# Mutating an antibody Fv against the E3 SUMO-protein ligase pli1

Target, pli1 from Schizosaccharomyces pombe: YSRPFAPVVHSRIRFRKSPFYDILEQFNAPFVVPACVGTRNTISFSFHVTPPALSKLLNDPKQYRVYLFSTPSETIGFGNCLMEFPTPQMELRINNQVAHANYRRLKGKPGTTNPADITDLVSKYAGPPGNNVVIYYMNSTKSYSVVVCFVKVY

Starting Fv, numbered sequentially along each chain: VH: EVQLVESGGGLVQPGGSLRLSCAASGFTFYDYYIHWVRQAPGKGLEWVAYISSSGSYTYYADSVKGRFTISADTSKNTAYLQMNSLRAEDTAVYYCARWSYDAFDIWGQGTLVTVSS VL: DIQMTQSPSSLSASVGDRVTITCRASQDISNYVAWYQQKPGKAPKLLIYSASNLETGVPSRFSGSRSGTDFTLTISSLQPEDFATYYCQQYDNWPYTFGQGTKVEIK

All structures were computed models, and all binding outcomes were predictions drawn from them rather than measurements.

## Step 1: heavy-chain Tyr30→Ser, Ser53→Pro, Tyr59→Arg; light-chain Asn93→Asp

These mutations fell in CDR-H1, CDR-H2 and CDR-L3. The starting design could not be placed reliably on the target, so the old residues had no assignable contacts. Under this variant, predicted binding was just as poor. Placement remained uncertain, and the starting design stayed the running best.

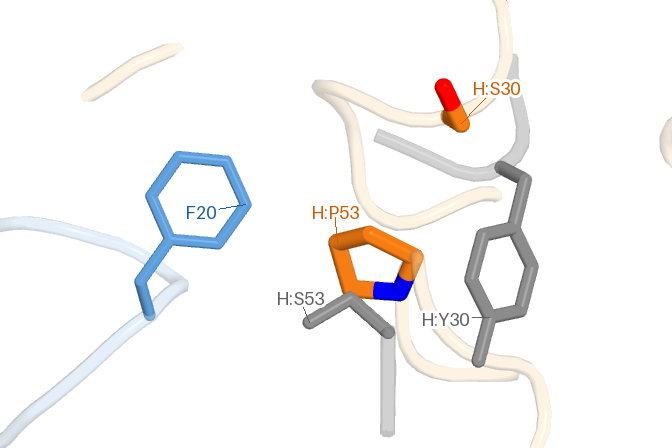
Heavy-chain Ser53→Pro and Tyr30→Ser with target Phe20, the old binder overlaid on the new pose, with old side chains gray, new ones orange and target residues blue. Throughout, dashed lines are the polar contacts of just the one model drawn; the text counts only contacts that most of the models share.

## Step 2: heavy-chain Tyr30→Ser, Ser52→Thr, Ser53→Pro, Tyr59→Arg

The same heavy-chain mutations were joined by a threonine in CDR-H2, all at positions without known partners. After these changes, predicted affinity was on a par with the running best. No dependable pose emerged, and nothing was kept.

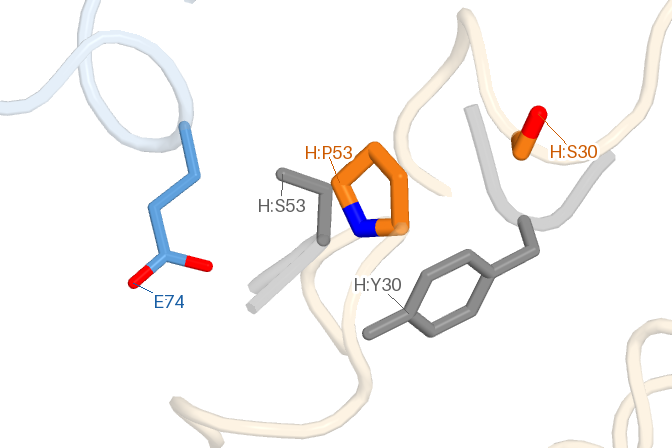
Heavy-chain Tyr30→Ser and Ser53→Pro, overlaid in the new pose, with target Glu74.

## Step 3: heavy-chain Ser52→Thr; light-chain Ser50→Lys

Two serines with undefined contacts were replaced, adding a methyl group in CDR-H2 and a positive charge in CDR-L2. Carrying both, the binder was predicted to bind as poorly as the running best. Its position was still unresolved, and the pair was dropped.

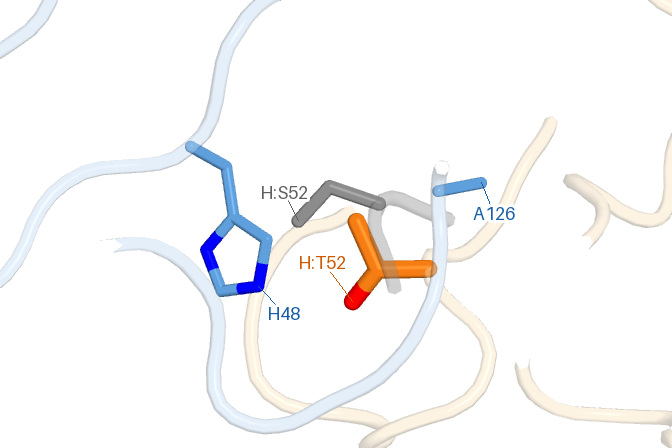
Heavy-chain Ser52→Thr, overlaid in the new pose, with target His48 and Ala126.

## Step 4: heavy-chain Asp102→Arg

This mutation reversed the charge of a CDR-H3 residue with no established partner. Once it was made, binding was expected to stay level with the running best. Charge reversal alone did not settle the pose and was not retained.

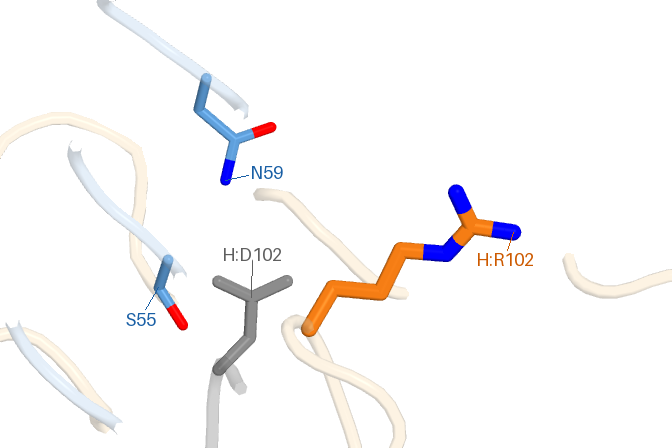
Heavy-chain Asp102→Arg with target Ser55 and Asn59.

## Step 5: light-chain Ser50→His

The CDR-L2 serine, its contacts still unknown, gave way to an imidazole ring. Under this variant, the weak predicted interaction was unaffected. The model offered no trustworthy contacts, and the starting design stood.

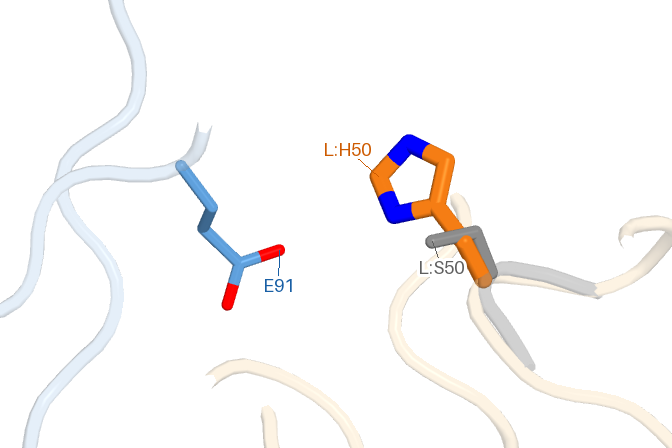
Light-chain Ser50→His, overlaid in the new pose, with target Glu91.

## Step 6: heavy-chain Ser54→Tyr, Asp102→Asn; light-chain Asn31→Ser, Ser50→Lys, Trp94→Leu

These mutations spanned CDR-H2, CDR-H3 and all three light-chain CDRs, again replacing residues without defined contacts. After them, the binder showed a large gain in predicted affinity and became the running best.

A pose could now be read. Heavy-chain Tyr54 lay against target Pro129 in a loop, and light-chain Leu94 against target Pro52 in a helix. Heavy-chain Asn102 hydrogen-bonded to target Asn59, while light-chain Lys50 leaned on that residue and formed a salt bridge with target Asp60. Light-chain Ser31 made no lasting contact.

Proline rings suit aromatic and aliphatic partners, and removing a negative charge may have eased the approach to target Asp60. No single mutation could be credited, and the lysine had not sufficed in step 3.

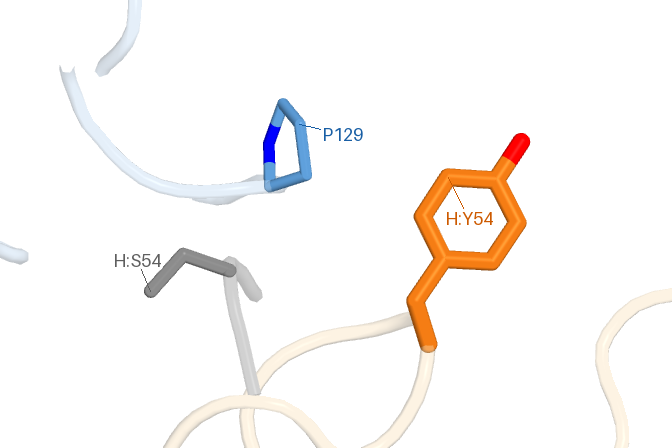
Heavy-chain Ser54→Tyr, overlaid in the new pose, with target Pro129.

## Step 7: heavy-chain Gly55→Thr, Tyr59→Arg

Neither of these CDR-H2 residues had touched the target consistently. Carrying both mutations, the binder was impaired in predicted binding relative to the running best, and they were discarded.

Heavy-chain Thr55 only grazed target His48 and Pro128 to Gly130, while heavy-chain Arg59 formed a salt bridge with target Glu25. Heavy-chain Asp31 and Ser52 also gained contacts with the target loop. These additions did not explain the loss.

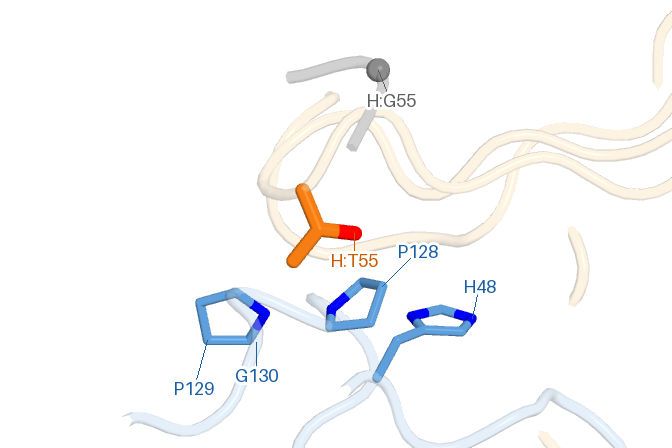
Heavy-chain Gly55→Thr, overlaid in the new pose, with target His48, Pro128, Pro129 and Gly130.

## Step 8: heavy-chain Tyr30→Ser; light-chain Ser30→Asn

The CDR-H1 tyrosine had rested on target Pro129, whereas the CDR-L1 serine had no steady partner. With both replaced, binding was expected to stay about level, so the running best was unchanged.

Heavy-chain Ser30, Asp31 and Ser53 gained hydrogen bonds to the target backbone at Gly127 or Ala126, perhaps offsetting the lost ring packing. Light-chain Asn30 merely brushed target Gln63 and Tyr64.

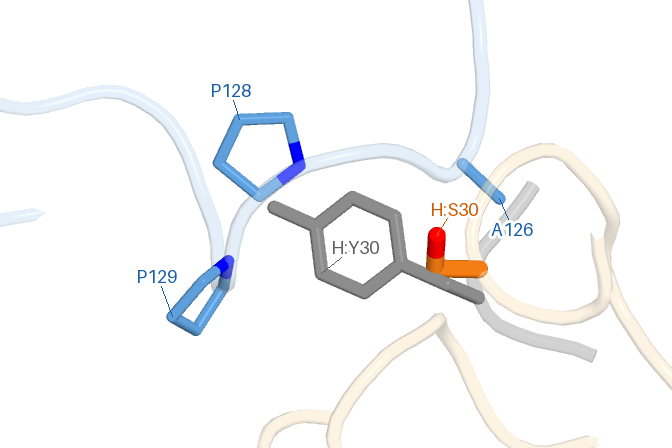
Heavy-chain Tyr30→Ser with target Ala126, Pro128 and Pro129.

## Step 9: heavy-chain Gly55→Thr; light-chain Lys50→Arg

The CDR-H2 glycine had lacked a stable contact, and the CDR-L2 lysine had engaged target Asn59 and Asp60. Under this variant, the modelled interaction was favoured, and it became the running best.

The pose shifted. Heavy-chain Thr55 packed against and hydrogen-bonded to target His48, on a strand. Light-chain Arg50 kept the packing and salt bridge and added hydrogen bonds to the side chain and backbone of target Asn59, as a guanidinium group's several donors allow. Heavy-chain Tyr54 spread onto target Gly127 and Gly130, and heavy-chain Tyr60 reached target Phe5.

The threonine had also appeared in step 7, so any benefit from it probably depended on the pose and the accompanying mutation.

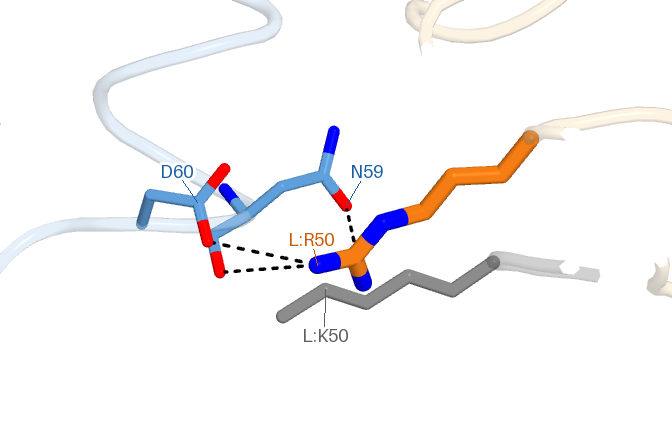
Light-chain Lys50→Arg with target Asn59 and Asp60.

## Step 10: heavy-chain Tyr54→Trp

This CDR-H2 tyrosine had covered target Gly127 to Gly130 and hydrogen-bonded to the backbone of target Pro129. After the mutation, the binder lost predicted affinity relative to the running best, and tyrosine was kept.

Tryptophan preserved the hydrogen bond but no longer packed against target Gly130, and heavy-chain Tyr60 left target Phe5. The larger ring probably fitted this loop less well.

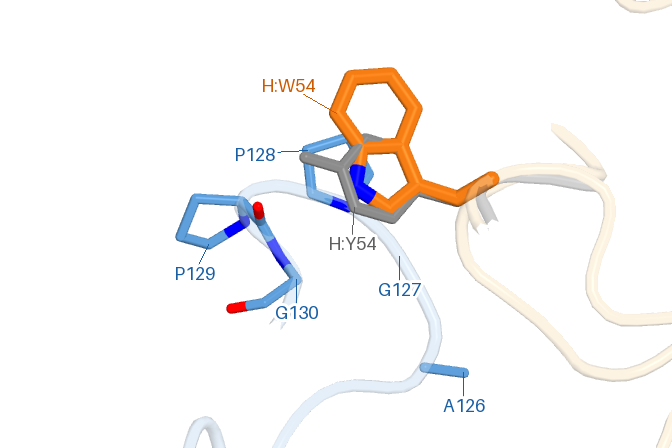
Heavy-chain Tyr54→Trp with target Ala126 to Gly130.

## Step 11: heavy-chain Ser56→Gly, Tyr59→Arg; light-chain Thr56→Ser

None of these CDR-H2 and CDR-L2 residues had held a target contact. Carrying the three mutations, the binder was essentially unchanged in computed binding, and the running best stood.

Heavy-chain Arg59 again paired with target Glu25, heavy-chain Gly56 skimmed target Tyr1, Pro4 and Ala6, and light-chain Ser56 stayed unengaged. Contacts gained elsewhere, including heavy-chain His35 on target Pro51, brought no net benefit.

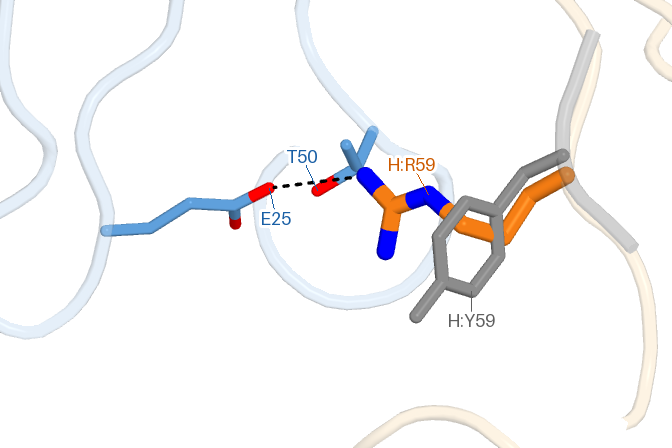
Heavy-chain Tyr59→Arg with target Glu25 and Thr50.

## Step 12: heavy-chain Tyr30→Ser

In the shifted pose, this CDR-H1 tyrosine had lain against target Pro128. Once it was replaced, binding was expected to remain about level with the running best, and the mutation was not adopted.

The serine made only glancing contact with target Ala126 to Pro128, suggesting that the ring had contributed little.

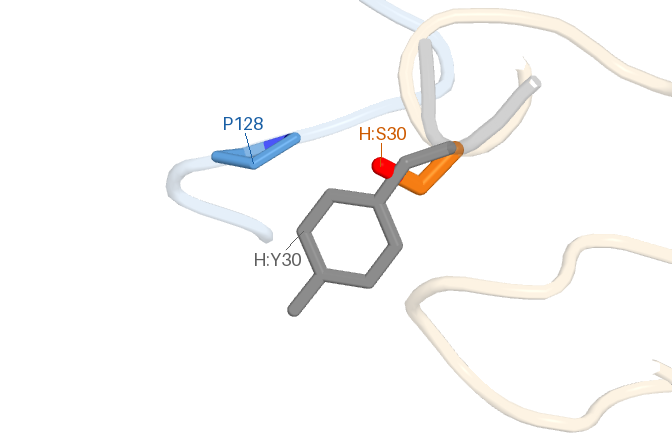
Heavy-chain Tyr30→Ser with target Pro128.

## Step 13: heavy-chain Tyr59→Arg; light-chain Asn53→Ser

Neither the CDR-H2 tyrosine nor the CDR-L2 asparagine had a persistent partner. Under this variant, the predicted interaction was slightly disfavoured, and the running best was retained.

Light-chain Ser53 found no steady contact, while heavy-chain Arg59 again bridged to target Glu25. That bridge had never accompanied an improvement, possibly because stripping water from the charges cost as much as pairing them returned.

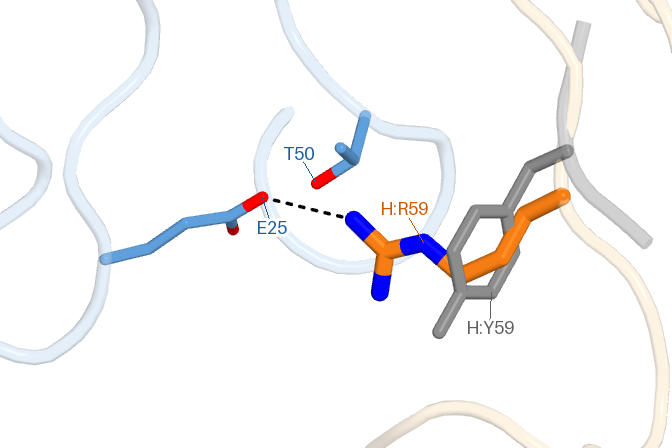
Heavy-chain Tyr59→Arg with target Glu25 and Thr50.

## Step 14: heavy-chain Tyr30→Ser; light-chain Ser30→Asn

The pair from step 8 recurred, now with the CDR-H1 tyrosine on target Pro128 and the CDR-L1 serine still unengaged. After both mutations, the binder showed a slight gain in predicted affinity and became the running best.

Heavy-chain Ser30 grazed target Ala126 to Pro128, and light-chain Asn30 brushed target Asp60, Gln63 and Tyr64. Since the heavy-chain mutation alone had been neutral, the longer polar asparagine may have supplied the margin, although such faint contacts explained little.

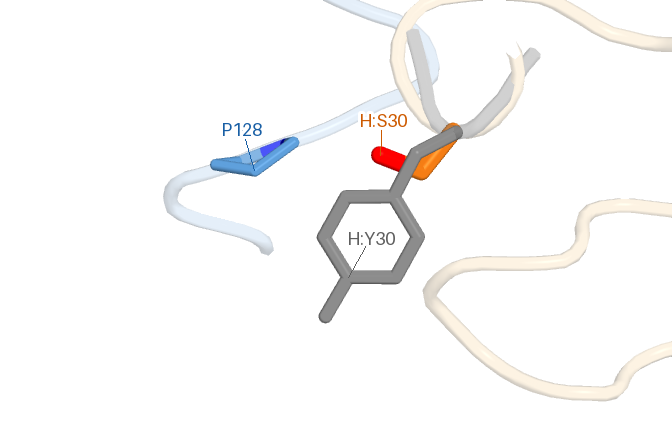
Heavy-chain Tyr30→Ser with target Pro128.

## The final design and what the predictions favoured

The best design overall came from step 14: VH: EVQLVESGGGLVQPGGSLRLSCAASGFTFSDYYIHWVRQAPGKGLEWVAYISSYTSYTYYADSVKGRFTISADTSKNTAYLQMNSLRAEDTAVYYCARWSYNAFDIWGQGTLVTVSS VL: DIQMTQSPSSLSASVGDRVTITCRASQDINSYVAWYQQKPGKAPKLLIYRASNLETGVPSRFSGSRSGTDFTLTISSLQPEDFATYYCQQYDNLPYTFGQGTKVEIK

It carried heavy-chain Tyr30→Ser, Ser54→Tyr, Gly55→Thr and Asp102→Asn, with light-chain Ser30→Asn, Asn31→Ser, Ser50→Arg and Trp94→Leu. Its predicted binding was far better than at the start, and its interface was modelled with moderate confidence.

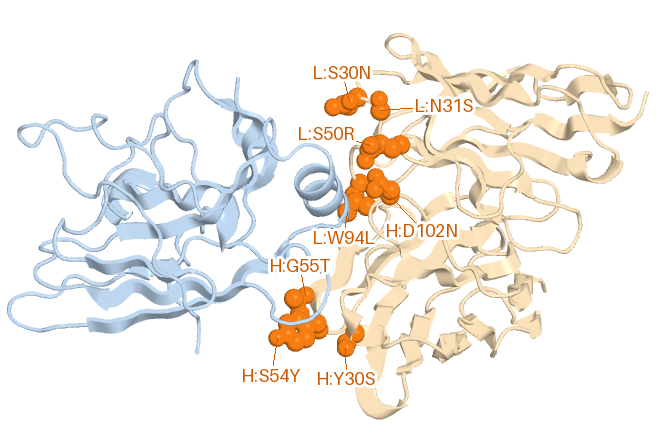
The final complex, with the target pale blue, the binder pale orange and side chains that differ from the start as orange spheres.

Along the target's helical stretch, the predictions favoured nonpolar packing at one end and polar partners at the other. Light-chain Leu94 and Tyr96 covered target Pro52, heavy-chain Tyr33 and Tyr50 covered target Pro51, and heavy-chain Tyr101 met target Leu54 and Leu58. Light-chain Tyr91 lay on target Ser55, light-chain Asp92 paired with target Lys56, and light-chain Tyr32 hydrogen-bonded to target Asp60. Target Asn59 took hydrogen bonds from a neutral amide at heavy-chain 102 and an arginine at light-chain 50.

On the target's Gly127 to Gly130 loop, the models preferred tyrosine at heavy-chain 54. Beside it, a small hydroxyl-bearing residue at heavy-chain 55 joined heavy-chain Tyr33, Tyr50 and Tyr57 around target His48. Most of these preferences rested on modelled contacts or grouped mutations rather than isolated tests.

The predictions argued against tryptophan at heavy-chain 54, showed no need for a ring at heavy-chain 30, and gave no reason to pursue target Glu25 with arginine at heavy-chain 59.